Interviewer: The target is small, acid-soluble spore protein N from Bacillales: MQDKQDKRRTFQEAQQSHQQVTDMYSAIEKTAPNYGTELKHVKQEVNEAFQQIQSALVTASEHQREQLKQFEQDIQAIVNEVNSEDY

The starting binder is an antibody Fv, numbered sequentially along each chain: VH: QVQLVQSGAEVKKPGSSVKVSCKASGYTFKRAFISWVRQAPGQGLEYLGIIVPKYGGTNYNEKFKGRVTITADKSTSTAYMELSSLRSEDTAVYYCARHDPLGISNYNPFDVWGQGTMVTVSS VL: DVVMTQSPLSLPVTLGQPASISCRSSQSLLDSNGNTNLYWFQQRPGQSPRRLIYKVSNRDSGVPDRFSGSGSGTDFTLKISRVEAEDVGVYYCMQGLDYQATFGQGTKLEIK

How does it sit?

Designer: It lies against the target's helices. Heavy F33, heavy V52 and light Y99 cover a patch formed by target Q54, S55, L57 and V58. Around it, heavy Y55 hydrogen-bonds to target E13, while heavy R31 and light D98 form salt bridges with target E48 and K69, respectively. All structures and binding changes here are computed predictions, not observations.

Interviewer: Heavy V52 rests against target S55 and V58. Would the antibody bind better or worse after heavy V52->Y?

Designer: Far worse, the prediction says. No reliable pose emerges, but a tyrosine ring is probably too large for the space valine fills.

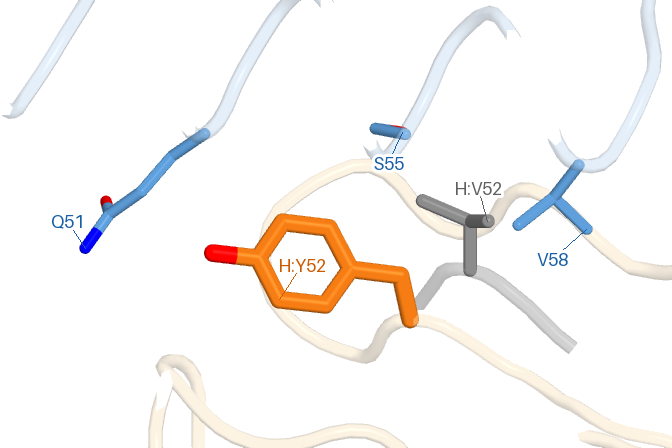
Heavy V52->Y beside target Q51, S55 and V58, with the old side chain gray, the new one orange and target residues blue. The close-ups each come from a single predicted structure, whose polar contacts are dashed; the description keeps to bonds found in a majority of the models.

Interviewer: Heavy R31 pairs with target E48 and hydrogen-bonds to Q51, and heavy F33 covers target Q54, S55 and V58. If the baseline, our best design so far, acquires heavy R31->T/F33->T, which way does binding move?

Designer: Sharply downward, as modelled, with no trustworthy pose. Threonine offers neither arginine's charge and reach nor phenylalanine's broad face, and either loss could be responsible.

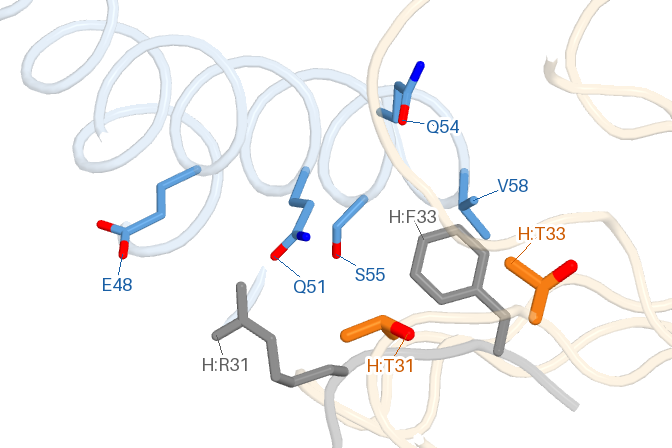
Heavy R31->T/F33->T with target E48, Q51, Q54, S55 and V58.

Interviewer: Heavy F33->R/I50->V replaces that same ring and an isoleucine that grazes target V58. Is affinity expected to increase?

Designer: No, a large decrease is expected, and the placement is again uncertain. Burying a charge beside target V58 could be costly, though the two substitutions cannot be separated.

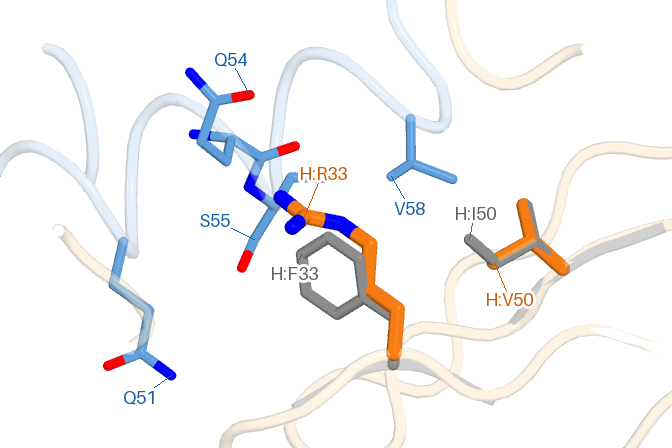
Heavy F33->R/I50->V laid onto the earlier design's pose, with target Q51, Q54, S55 and V58.

Interviewer: Light N37 has no consistent target contact. Is the light N37->Y mutant a stronger or weaker binder than the baseline?

Designer: Stronger, by prediction, so it becomes the baseline. The tyrosine makes no consistent contact either, but light D31 gains a salt bridge with target K69, while also nearing the like-charged E72. The ring may act indirectly by positioning its loop.

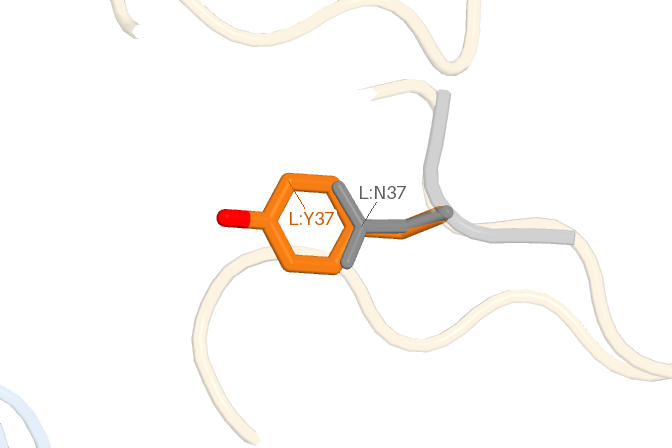
Light N37->Y, with no target residue near enough to draw.

Interviewer: Heavy Y55 lies against target T10, E13 and S55 and hydrogen-bonds to E13, while heavy G57 brushes target T59. Does heavy Y55->F/G57->T make a better binder?

Designer: No, they are predicted to be on par, and the baseline stays. The ring loses its hydrogen bond but adds contact with target R9, and the threonine meets target D6. The light chain loses links to target Q73 and K69. Gains and losses may cancel.

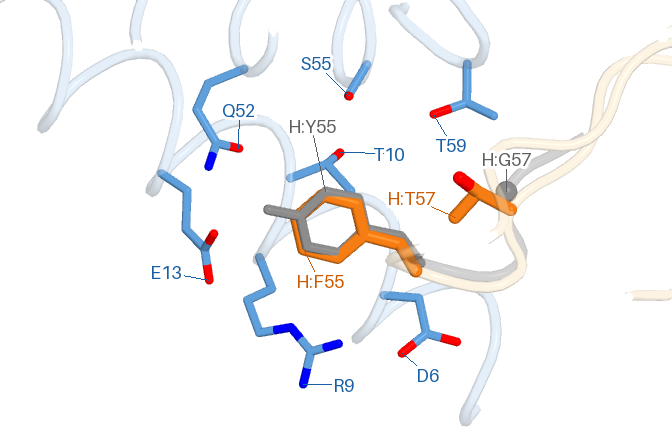
Heavy Y55->F/G57->T with target D6, R9, T10, E13, S55 and T59.

Interviewer: Heavy I104 touches target V79. Would binding be better or worse after heavy I104->L?

Designer: Neither; it is predicted to be similar, so isoleucine stays. Leucine has no lasting target contact, which suggests that touching V79 contributes little in this baseline.

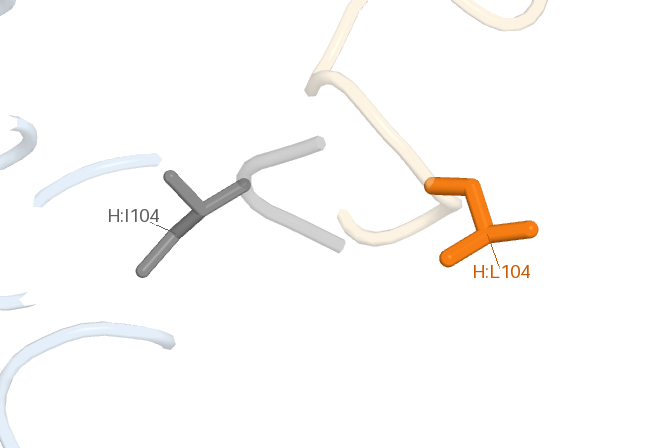
Heavy I104->L, with the old binder laid onto the new pose and no target residue near enough to draw.

Interviewer: Heavy G57 and G103 skim target T59 and F50, respectively, and heavy H99 has no regular contact. If the baseline acquires heavy G57->T/H99->D/G103->S, where does binding go?

Designer: Upward, as computed, and all three carry forward. Heavy T57 settles against target D6 and K7, heavy S103 grazes target N47 and F50, and heavy D99 makes no regular contact. Heavy Y55 gains packing with target R9, while heavy R31 loses packing with target Q51. Replacing glycines may steady the loops and add surface, but no single substitution can take the credit.

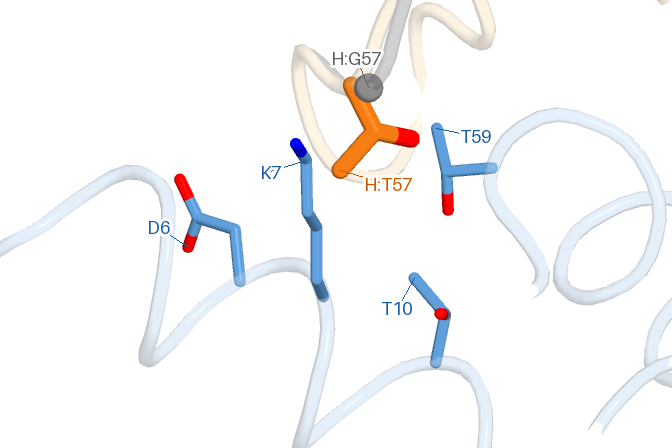
Heavy G57->T with target D6, K7, T10 and T59.

Interviewer: Heavy N59 touches target V58 and hydrogen-bonds to its backbone. Heavy I104 now contacts target V46, F50, I75, Q76 and V79. Is heavy N59->F/I104->M expected to raise affinity?

Designer: No, a decrease is expected. Phenylalanine scarcely reaches target V58, and methionine keeps only target F50 and V79. Among other shifts, light D98 loses its bridge to target K69. The missing backbone bond and reduced packing are both plausible causes.

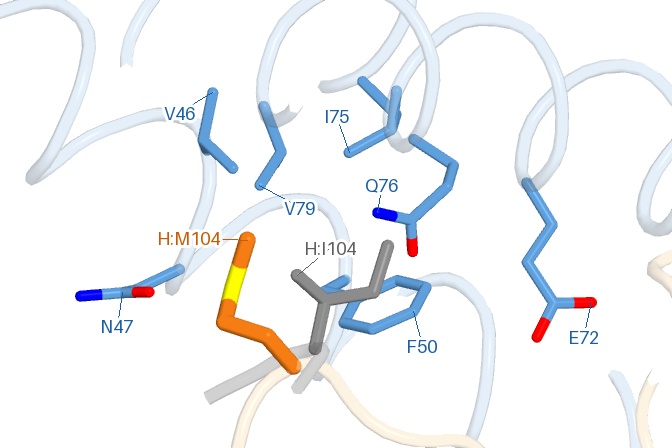
Heavy I104->M with target V46, F50, I75, Q76 and V79.

Interviewer: Heavy N59->W/light D98->Y replaces that backbone-bonding asparagine and an aspartate paired with target R65 and K69. Is this mutant stronger or weaker?

Designer: Weaker, in the prediction. Tryptophan only brushes target V58, and tyrosine lies against target L57, R65 and K69 without the salt bridges. The pose shifts, adding contacts for heavy K54 but costing heavy F33 and V52 some packing. Aromatic bulk seems a poor replacement for these polar partners.

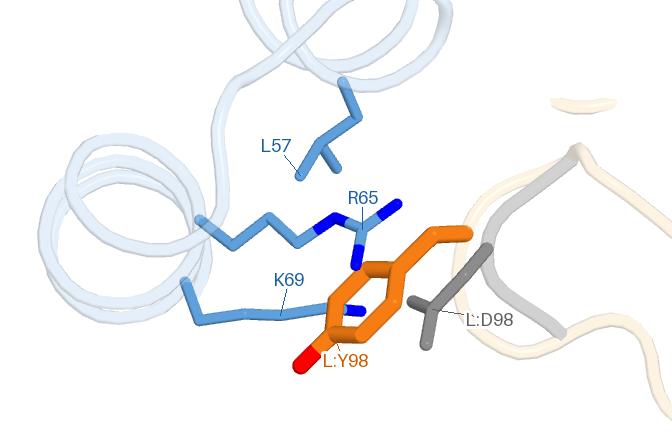
Light D98->Y with target L57, R65 and K69.

Interviewer: Heavy V52 sits on target S55 and V58, and light S32 hydrogen-bonds to target Q73. Is heavy V52->D/light S32->L a better binder than the baseline?

Designer: No, it is predicted to be poorer. Aspartate hydrogen-bonds to target S55 but gives up V58, and leucine trades the bond to target Q73 for contact with K69. Stripping water from a carboxylate may cost more than its new bond repays, though the leucine could also contribute.

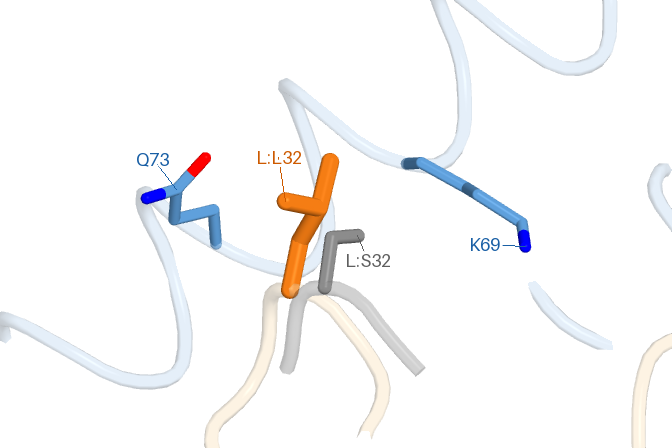
Light S32->L with target K69 and Q73.

Interviewer: Heavy Y55 now contacts target R9, T10, E13 and S55, with hydrogen bonds to E13 and Q52. Would binding be better or worse after heavy Y55->F alone?

Designer: Worse, according to the prediction. Both hydrogen bonds and the target R9 contact disappear. Heavy K54 gains a bridge to target E13, while light D98 loses one to target K69. The hydroxyl appears to matter, and in the earlier neutral pairing, heavy G57->T may have offset its loss.

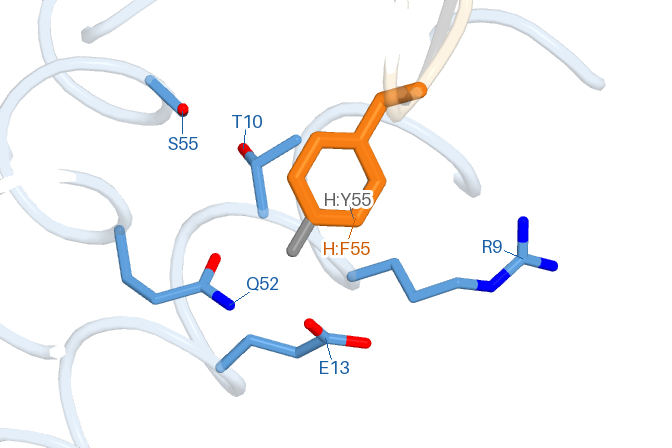
Heavy Y55->F with target R9, T10, E13, Q52 and S55.

Interviewer: Heavy S105 has no persistent target contact. Supposing the baseline acquires heavy S105->L, which way does binding move?

Designer: Downward, as modelled. Leucine just grazes target Q76, and the contacts do not explain the drop.

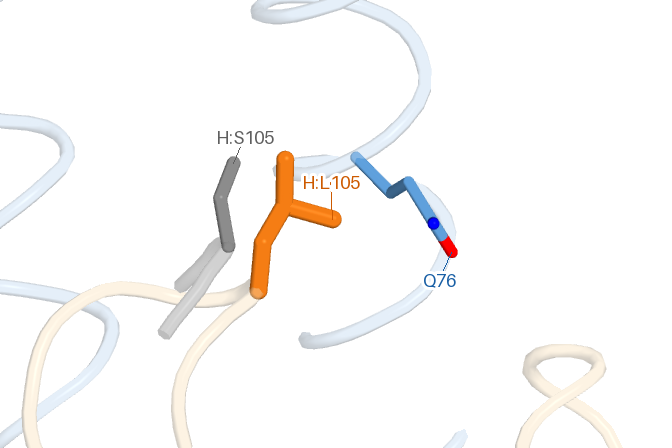
Heavy S105->L with target Q76.

Interviewer: Neither heavy D100 nor light G96 consistently touches the target. Is heavy D100->L/light G96->F expected to increase affinity?

Designer: Yes, an increase is expected, and both join the baseline. Neither new side chain holds a target contact. Heavy T57 gains packing with target T59, and light D31 loses its bridge to target K69. That hardly explains the gain; better packing within the antibody is one possibility.

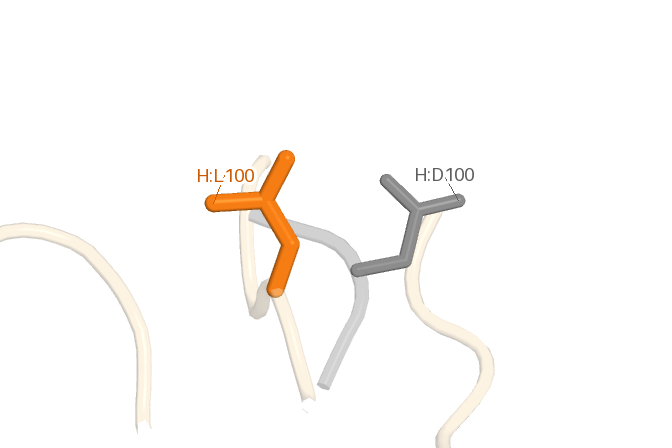
Heavy D100->L, with no target residue near enough to draw.

Interviewer: Heavy Y55 retains its packing and bonds to target E13 and Q52, and heavy I104 touches target F50 and Q76. Light Y99 bonds to target Q54 and covers L57 and V58. Is heavy Y55->N/heavy I104->T/light Y99->K stronger or weaker?

Designer: Much weaker, by prediction. Lysine preserves light Y99's contacts, and threonine keeps target F50 and bonds to Q76. Asparagine, however, manages only a bond to target T10, and heavy T57 loses target D6 and K7. Losing the heavy Y55 ring is a likely cause, though it is not isolated.

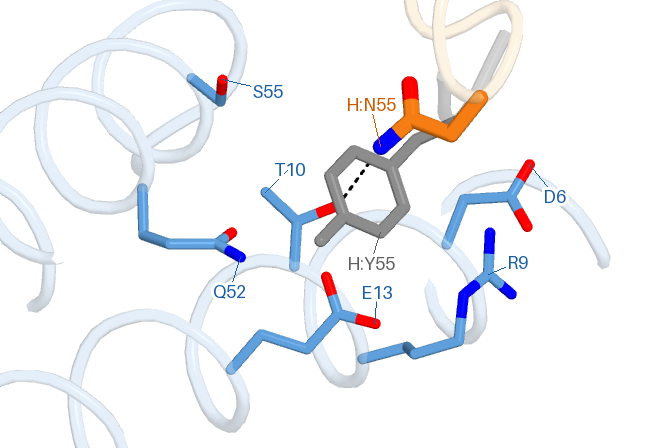
Heavy Y55->N with target D6, R9, T10, E13, Q52 and S55.

Interviewer: Heavy F33 and Y55 sit as before, and heavy Y107 rests on target F50 and Q54. Does heavy F33->I/Y55->F/Y107->F make a better binder?

Designer: No, it is predicted to be far poorer. Heavy I33 has no stable contact, heavy F107 only skims target Q54, and heavy F55 lies on target Q51, Q52 and S55, away from E13. New polar contacts from heavy K54 and T57 apparently cannot compensate for the combined losses.

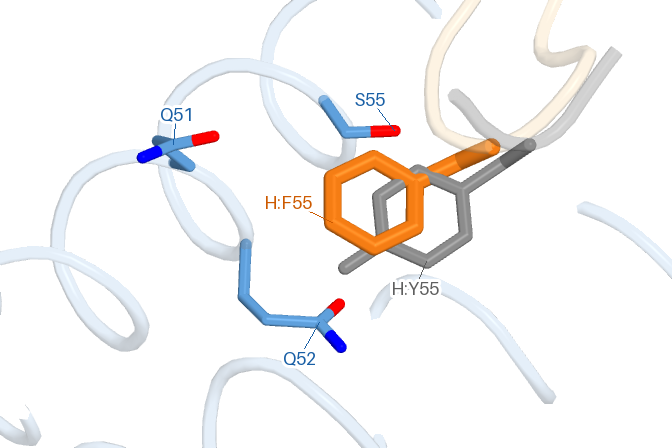
Heavy Y55->F, with the old binder laid onto the new pose, beside target Q51, Q52 and S55.

Interviewer: Which design is best overall?

Designer: The one carrying heavy G57->T/H99->D/D100->L/G103->S and light N37->Y/G96->F. It has a confidently modelled interface and is predicted to bind far better than the start: VH: QVQLVQSGAEVKKPGSSVKVSCKASGYTFKRAFISWVRQAPGQGLEYLGIIVPKYGTTNYNEKFKGRVTITADKSTSTAYMELSSLRSEDTAVYYCARDLPLSISNYNPFDVWGQGTMVTVSS VL: DVVMTQSPLSLPVTLGQPASISCRSSQSLLDSNGNTYLYWFQQRPGQSPRRLIYKVSNRDSGVPDRFSGSGSGTDFTLKISRVEAEDVGVYYCMQFLDYQATFGQGTKLEIK

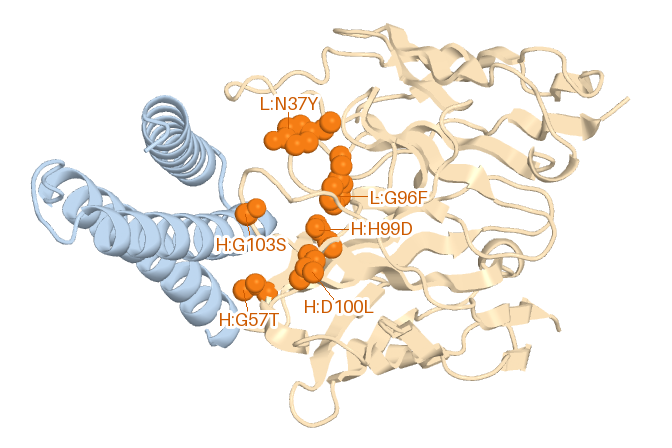
The final complex, with the target pale blue, the binder pale orange and side chains that differ from the start as orange spheres.

Interviewer: What does this target want from a binder?

Designer: The predictions favor aromatic rings at heavy 33 and light 99, with a compact nonpolar residue at heavy 52, over target Q54 to V58. They favor tyrosine at heavy 55, bonding to target E13 and Q52, and asparagine at heavy 59 for the target V58 backbone. Heavy I104 and Y107 cover target F50, while heavy R31 and light D98 complement the charges of target E48, R65 and K69. Much of this rests on combined substitutions.

The predicted gains keep that core and alter its surroundings, through small polar side chains at the edge and larger hydrophobic ones without steady target contact. The things to avoid are bulk or charge at heavy 52, large rings at heavy 59, leucine at heavy 105, and losing the heavy F33 ring or the heavy Y55 hydroxyl.